# Tuning an antibody against Cas2

Our target is the CRISPR-associated endoribonuclease Cas2: MFVLVTYDVNITSPLGQNRLRQVAKTCLNYGKRVQNSVFECVLTEAQFVLLKDKLSEIISQSDDSICFYKLGNNWKRHVERIGKDTSVDVTDVLIL

Our starting design is an antibody Fv: VH: EVQLVESGGDLVKPGGSLKLSCAASRFTIRSYIMSWVRQTPDKRLEWVATIISKSKKTYYPDSVKGRFTISRDNAKNTLYLQMSSLRSEDTAMYYCARNEGIVMDYWGQGTSVTVSS VL: DVVMTQTPLSLPVSLGDQASISCRSSQSLQNPYGINFLHWYLQKPGQSPKVLMYKASNRASGVSDRFSGSGSGTDFTLKISRVEAEDLGVYFCSQSLDIQATFGAGTKLELK

Here is the predicted structure of the unmutated complex.
Amino acid sequence: MFVLVTYDVNITSPLGQNRLRQVAKTCLNYGKRVQNSVFECVLTEAQFVLLKDKLSEIISQSDDSICFYKLGNNWKRHVERIGKDTSVDVTDVLIL
Amino acid sequence: EVQLVESGGDLVKPGGSLKLSCAASRFTIRSYIMSWVRQTPDKRLEWVATIISKSKKTYYPDSVKGRFTISRDNAKNTLYLQMSSLRSEDTAMYYCARNEGIVMDYWGQGTSVTVSS
Amino acid sequence: DVVMTQTPLSLPVSLGDQASISCRSSQSLQNPYGINFLHWYLQKPGQSPKVLMYKASNRASGVSDRFSGSGSGTDFTLKISRVEAEDLGVYFCSQSLDIQATFGAGTKLELK
Repeated sequence: MFVLVTYDVNITSPLGQNRLRQVAKTCLNYGKRVQNSVFECVLTEAQFVLLKDKLSEIISQSDDSICFYKLGNNWKRHVERIGKDTSVDVTDVLIL
Repeated sequence: EVQLVESGGDLVKPGGSLKLSCAASRFTIRSYIMSWVRQTPDKRLEWVATIISKSKKTYYPDSVKGRFTISRDNAKNTLYLQMSSLRSEDTAMYYCARNEGIVMDYWGQGTSVTVSS
Repeated sequence: DVVMTQTPLSLPVSLGDQASISCRSSQSLQNPYGINFLHWYLQKPGQSPKVLMYKASNRASGVSDRFSGSGSGTDFTLKISRVEAEDLGVYFCSQSLDIQATFGAGTKLELK
């Protein structure tokens, strides 16, 4: 299944920056970062259960917001980008 | 450093029951997906139970479903495996493990369960 | 269920040899982004398993660069460039597509 993960966090504090880093690390196990706080993930049902649980533990329940958009087939033709392409291919060599 | 210590393994007869414990230190089990994995005498590894950190959802393979129950006590920072209707094929070393999403990153030293008449 | 098949089951070596361990899965472990949900564990004698490699080719923290992982889809390989005594033990491959983790039967790396 394809899931778009959007994360609203205040990065002006070191704690918020650290939570974003942990959210990114977790999402990058299954997909790619397409914007600073936006991730495209491709998951099995089992992997989605695990992802939601991990992210729920990372975020601040009082200060943060995270959304999971479960997208259907042909989702790519419903995405338009203007400006800089900030996506990173997960096949690039990254050390996490 | 994260530590997991299993206990409660014993010699039991077929049809018997046993409750395993796993005491965690230097991390909070409430915050993690936790699993039990067993190693049979032929050294094969088999997953036997998982509990999700935020919900009470539990998962089992068909081989143990209905006979085994994973649970936890967050106040004691302890994971449990209640085993019933034990069979000779349940003979194994039982490990508790912390699940870091895609891998089990820390394993205990295990507790030995022998099911024999 | 995802069946994991390891070969060989026993791998006798001399210290300093190169070693190679194969793992095959009954279905693809690769997602559309090219991420392979195949992991390697090492169980040293008298110890519990420890994660060695994750997502096929990434070394866990503290793992020597003598270890390398390769492969995709259904066929994976773990290589040790020069075997040392600390590398002896049983190597397991595992998949994480499902809540039900499944493991290969293990490959025992042992001295000749």

Let's look at the site. Numbering runs sequentially along each chain; antibody residues carry VH or VL, and the rest belong to Cas2. The VH loops meet a helix presenting hydrophobic Val49 and Leu50, then charged Asp53, Lys54 and Glu57. The VL loops cover Asn29 through Lys32, a strand bearing Glu40 and Val42, and the region around Thr44 and Gln47.

Every structure here is computed, and every outcome reflects a predicted interface rather than a measured affinity.

## 1. VH Ser53Glu

We begin in CDR-H2 with VH Ser53Glu, and predicted binding is weaker. Serine hydrogen-bonds to Cas2 Asp53 through both backbone and side chain, whereas glutamate hardly reaches it. Placing one acid beside another is the likely problem.

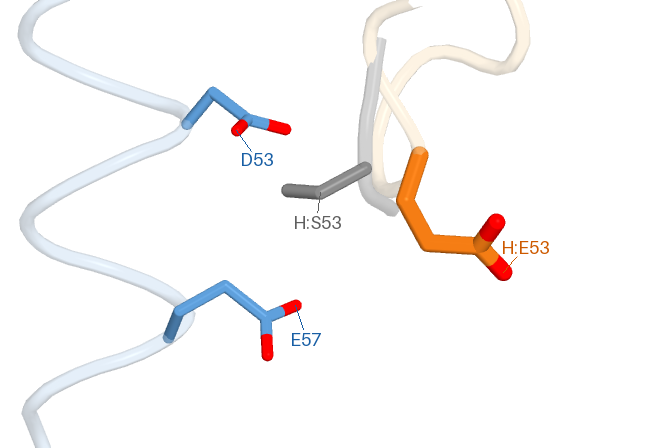
VH Ser53Glu, with the old side chain gray, the new one orange, and Cas2 Asp53 and Glu57 blue. Each close-up shows one of several predicted models, with close polar atoms joined by dashes; some don't hold up in repeat predictions, and the text doesn't count them.

## 2. VH Lys54His and VL Ile35Val

Pairing VH Lys54His with VL Ile35Val scores below the parent sequence, our best design so far. Histidine trades the salt bridge with Glu57 for a hydrogen bond and loses the backbone bond to Asp53. In CDR-L1, the shorter valine gives up packing against Tyr30 and Gly31. Either loss could matter.

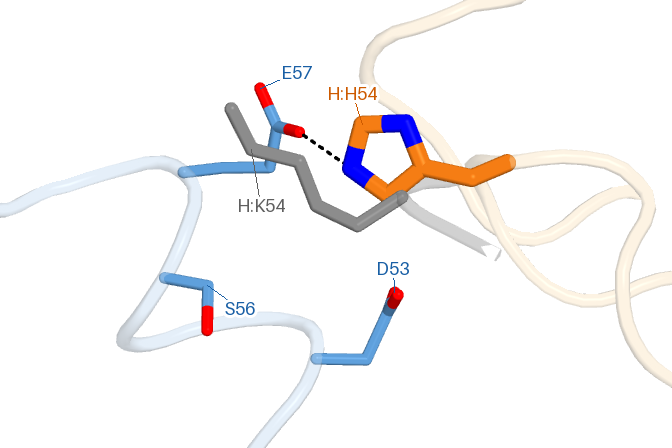
VH Lys54His beside Cas2 Asp53, Ser56 and Glu57.

## 3. VH Gly101Val and VL Tyr33Arg

VH Gly101Val with VL Tyr33Arg underperforms in silico. In the parent sequence, the CDR-H3 glycine only grazes Tyr30 and Leu50, while the CDR-L1 tyrosine lies across a patch including Gly31, Lys32 and Val42 and hydrogen-bonds to Glu40. The variant cannot be placed reliably, so we have no new contacts to interpret.

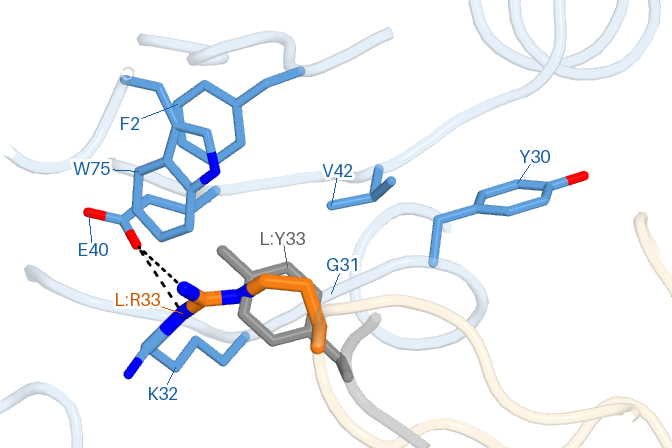
VL Tyr33Arg with Cas2 Gly31, Lys32, Glu40 and Val42.

## 4. VH Ile33Leu and VL Asn31Ile

With VH Ile33Leu and VL Asn31Ile, predicted binding weakens. Leucine preserves the CDR-H1 contact with Leu50, but the new VL isoleucine cannot make asparagine's hydrogen bond to the Tyr30 backbone. That loss is a plausible cause, although contacts shift elsewhere too.

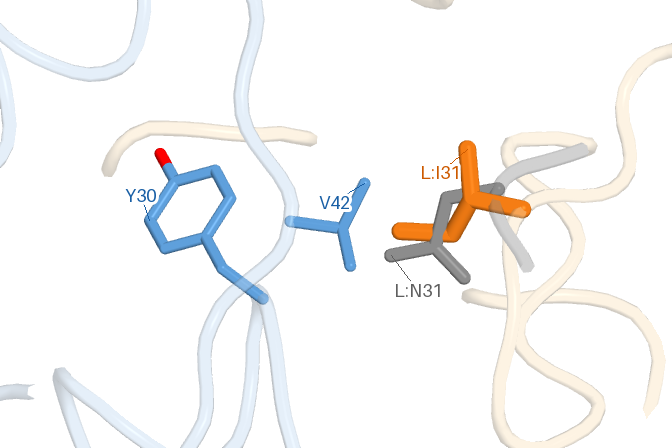
VL Asn31Ile near Cas2 Tyr30 and Val42.

## 5. VH Ile33Tyr and VH Lys54Leu

Next come VH Ile33Tyr and VH Lys54Leu, which score far below the parent sequence. A larger ring replaces the isoleucine resting on Leu50, and leucine removes the charge that pairs with Glu57. No dependable model of the complex emerges, so crowding or lost charge pairing remains conjecture.

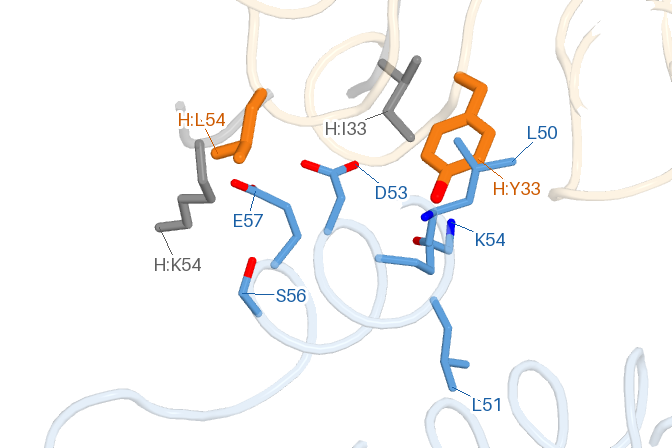
VH Ile33Tyr and VH Lys54Leu with Cas2 Leu50, Asp53, Lys54 and Glu57.

## 6. VH Tyr32Gln and VH Lys54Tyr

VH Tyr32Gln and VH Lys54Tyr leave predicted binding about unchanged, and we keep the parent sequence. VH position 32 stays at the fringe of the interface. The new tyrosine retains the backbone bond to Asp53 and lies against Asp53, Ser56 and Glu57. That packing may offset the lost salt bridges to Glu57 and between VH Glu100 and Cas2 Lys54.

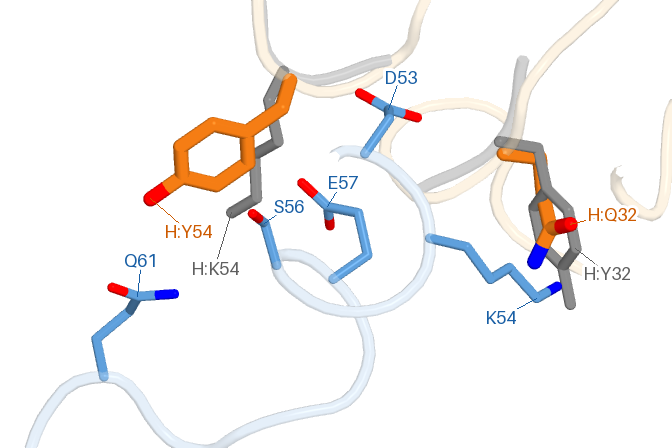
VH Tyr32Gln and VH Lys54Tyr with Cas2 Asp53, Lys54, Ser56 and Glu57.

## 7. VH Ser31Tyr and VH Glu100Trp

This step combines VH Ser31Tyr with VH Glu100Trp and underperforms in silico. Serine's hydrogen bond to Glu57 becomes a packing contact, and glutamate's salt bridge with Cas2 Lys54 gives way to tryptophan resting on Lys25. These rings seem a poor exchange for polar partners of charged residues.

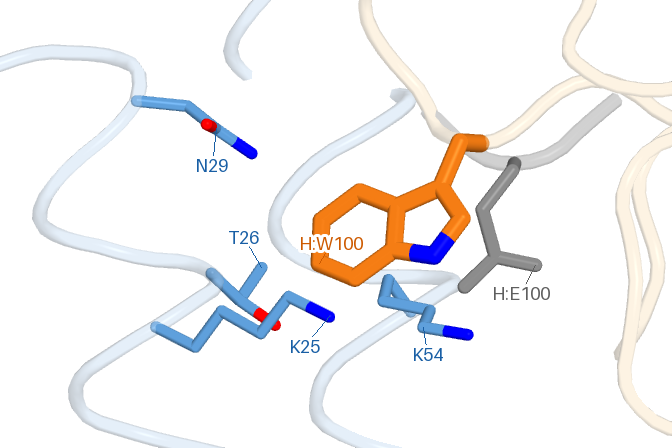
VH Glu100Trp among Cas2 Lys25, Thr26, Asn29 and Lys54.

## 8. VH Lys54Thr

Now take VH Lys54Thr alone: predicted binding is stronger, and this becomes the parent sequence. Threonine loses the Glu57 salt bridge and only brushes Asp53, so its own contacts don't explain the gain. Elsewhere, VH Lys57 now meets Val49 and VH Tyr59 meets Ala46. Perhaps the smaller residue lets CDR-H2 settle differently.

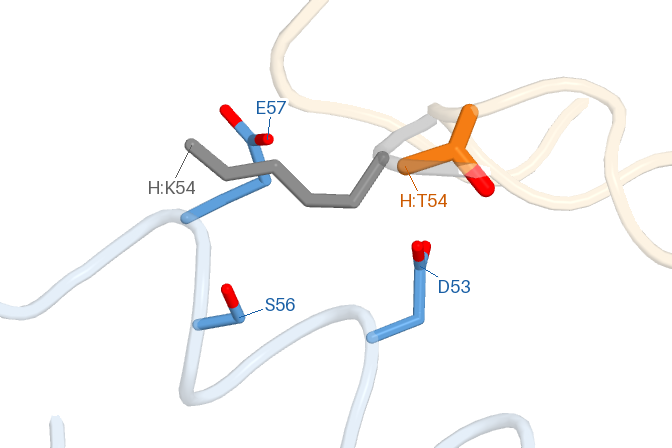
VH Lys54Thr beside Cas2 Asp53, Ser56 and Glu57.

## 9. VH Thr54Trp

At the same position, VH Thr54Trp makes predicted binding much weaker. Tryptophan touches more than threonine does, spanning Asp53, Ser56, Glu57 and Gln61. However, VH Ile52 and VH Lys57 leave Val49, and VH Tyr59 leaves Ala46. The large ring appears to gain contacts at its neighbours' expense.

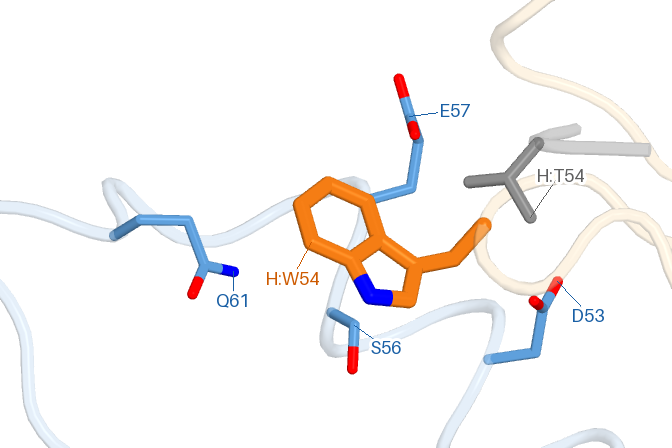
VH Thr54Trp with Cas2 Asp53, Ser56, Glu57 and Gln61, the old binder overlaid on the new pose.

## 10. VH Ser53Asn and VL Tyr33Asp

Together, VH Ser53Asn and VL Tyr33Asp score far below the parent sequence. Asparagine moves a side-chain hydrogen bond from Asp53 to Glu57, and CDR-H2 loses packing on Val49 and Ala46. Aspartate keeps only Lys32 from tyrosine's broad footprint and loses the bond to Glu40, which it may repel. Both mutations could contribute.

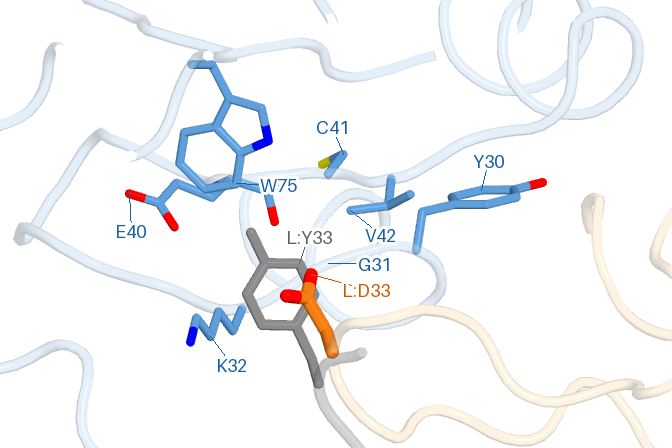
VL Tyr33Asp with Cas2 Gly31, Lys32, Glu40 and Val42.

## 11. VH Arg30Asn and VL Ile99Tyr

VH Arg30Asn plus VL Ile99Tyr underperforms badly in silico. Arginine forms a salt bridge with Glu57, which asparagine scarcely reaches. In CDR-L3, tyrosine still contacts Ala46 and Leu50, but CDR-H2 loses packing on Ala46 and Val49, possibly because the ring needs more room.

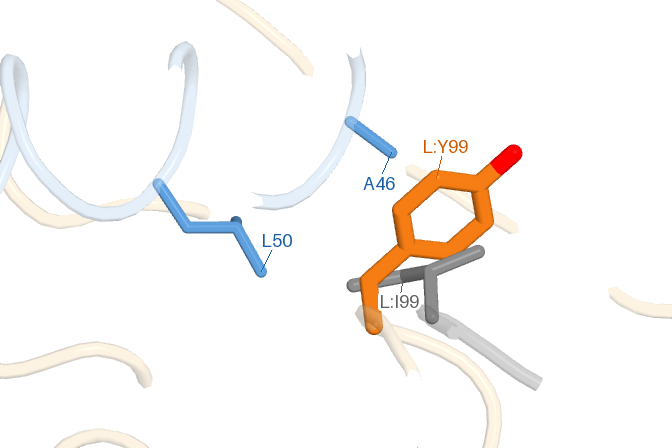
VL Ile99Tyr with Cas2 Ala46 and Leu50, the old binder overlaid on the new pose.

## 12. VH Lys57Ala and VL Phe37Tyr

VH Lys57Ala plus VL Phe37Tyr outperforms the parent sequence in silico, and both carry forward. Alanine largely gives up Val49. Where phenylalanine leans on Tyr30, tyrosine meets Asn29 and hydrogen-bonds to its backbone, although VL Asn31 loses its bond to Tyr30. The added hydroxyl may help, but neither mutation is tested alone.

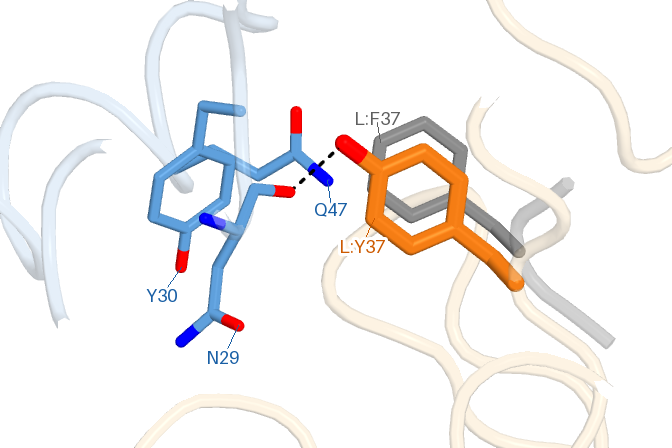
VL Phe37Tyr near Cas2 Asn29, Tyr30 and Gln47.

## 13. VH Ile52Ser and VH Gly101Asp

With VH Ile52Ser and VH Gly101Asp, the design scores above the parent sequence and replaces it. Serine exchanges packing on Val49 for a hydrogen bond to Asp53, which VH Thr54 now also bonds. Where glycine offers almost nothing, aspartate touches Thr26, hydrogen-bonds to Asn29 and forms a salt bridge with Cas2 Lys54. Both loops seem better matched to their polar surroundings.

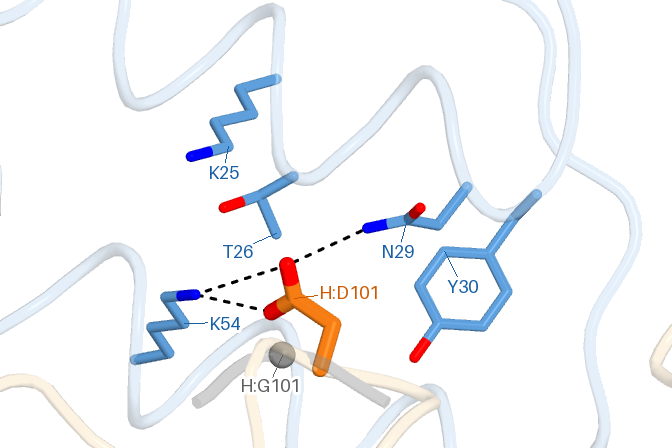
VH Gly101Asp among Cas2 Thr26, Asn29 and Lys54.

## 14. VH Arg30Lys and VL Tyr33Arg

For VH Arg30Lys with VL Tyr33Arg, predicted binding is far weaker. Lysine loses most of the contact with Glu57. The VL arginine turns tyrosine's hydrogen bond with Glu40 into a salt bridge, but also brings positive charge close to Lys32. That repulsion may outweigh the new pairing.

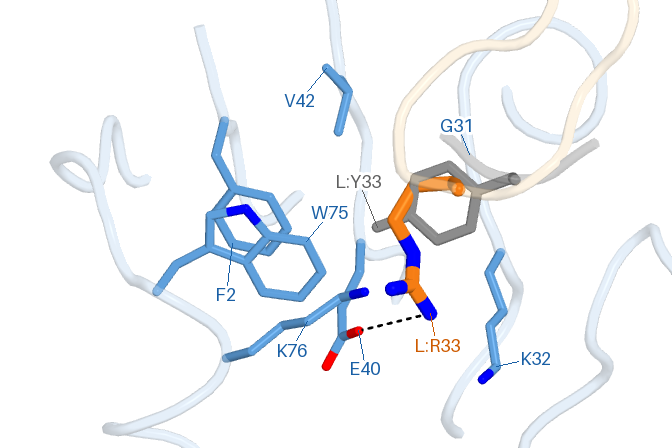
VL Tyr33Arg with Cas2 Lys32, Glu40, Val42 and Trp75.

## 15. VH Ser53Thr and VH Asp101Ser

VH Ser53Thr and VH Asp101Ser score about level with the parent sequence, which stays. Threonine keeps the backbone bond to Asp53 and adds packing on Cas2 Lys54 and Glu57. Serine surrenders aspartate's polar bonds, but VH Glu100 switches its salt bridge from Lys25 to Cas2 Lys54, which may compensate.

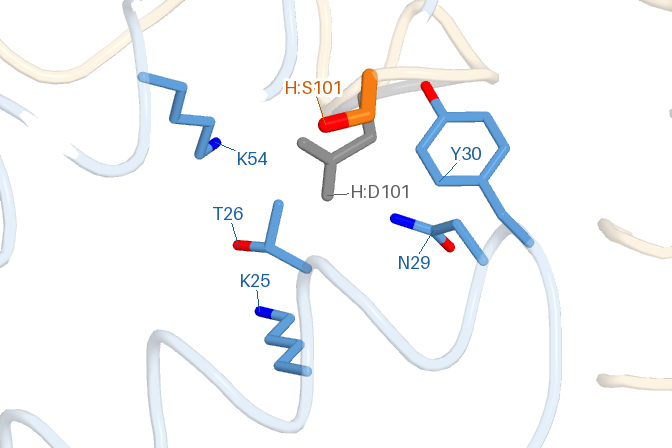
VH Asp101Ser among Cas2 Lys25, Thr26, Asn29 and Lys54.

## 16. VH Ile102Asn and VL Asp98Ser

Combining VH Ile102Asn with VL Asp98Ser greatly weakens predicted binding. Isoleucine covers Asn29 and Tyr30; asparagine holds only Tyr30, though with a hydrogen bond, and neighbouring VH Asp101 loses packing on Thr26 and Cas2 Lys54. In CDR-L3, serine drops aspartate's hydrogen bond to Thr44. We cannot separate these costs.

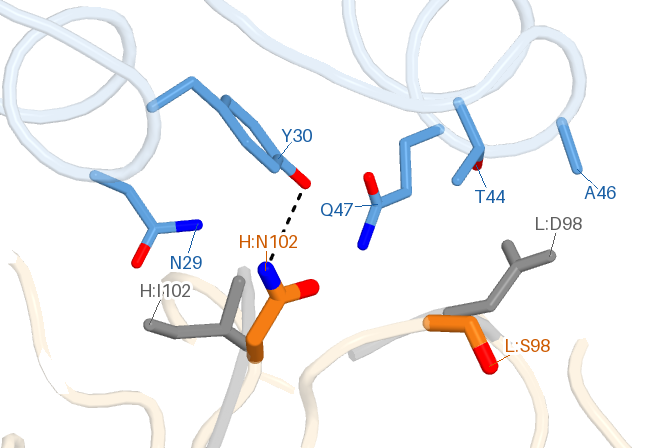
VH Ile102Asn and VL Asp98Ser with Cas2 Asn29, Tyr30, Thr44 and Gln47.

## What Cas2 asks of a binder

The best design comes from step 13 and scores far above the start. It carries VH Ile52Ser, VH Lys54Thr, VH Lys57Ala, VH Gly101Asp and VL Phe37Tyr.

Here is its sequence: VH: EVQLVESGGDLVKPGGSLKLSCAASRFTIRSYIMSWVRQTPDKRLEWVATISSTSKATYYPDSVKGRFTISRDNAKNTLYLQMSSLRSEDTAMYYCARNEDIVMDYWGQGTSVTVSS VL: DVVMTQTPLSLPVSLGDQASISCRSSQSLQNPYGINYLHWYLQKPGQSPKVLMYKASNRASGVSDRFSGSGSGTDFTLKISRVEAEDLGVYFCSQSLDIQATFGAGTKLELK

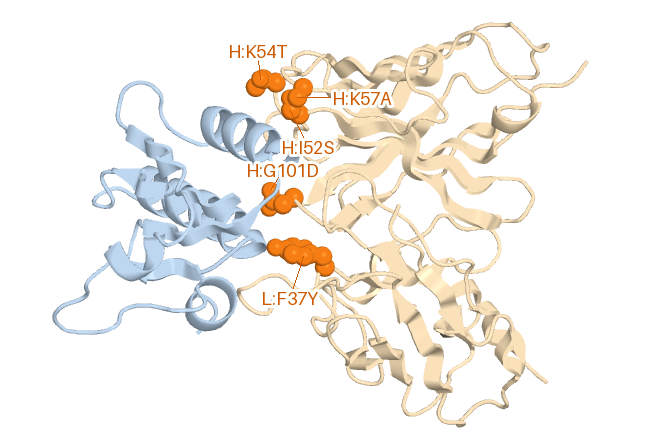
The final complex, with Cas2 pale blue, the antibody pale orange, and side chains that differ from the start as orange spheres.

Around Cas2 Asp53, the predictions favor small hydroxyl-bearing residues at VH positions 52 to 54. Only VH Lys54Thr shows a benefit in isolation; the other retained mutations arrive in pairs. In CDR-H3, they favor acids at VH positions 100 and 101, facing Cas2 Lys25 and Lys54, though one acid may partly cover for the other.

The favored design also keeps isoleucine at VH 33 and VL 99 against Leu50, and at VH 102 against Asn29 and Tyr30, with VH Arg30 reaching Glu57. VL Tyr33 supplies a neutral ring and a hydrogen bond between oppositely charged Lys32 and Glu40. VL Asn31 and VL Tyr37 bond to the target's backbone, and VL Asp98 to Thr44.

The predictions argue against glutamate at VH 53 and tryptophan at VH 54. More tentatively, since the evidence comes from paired mutations, they disfavor either charge at VL 33, bulky rings facing Leu50, and a polar residue at VH 102. Throughout, weigh each new contact against what the neighbouring residues give up.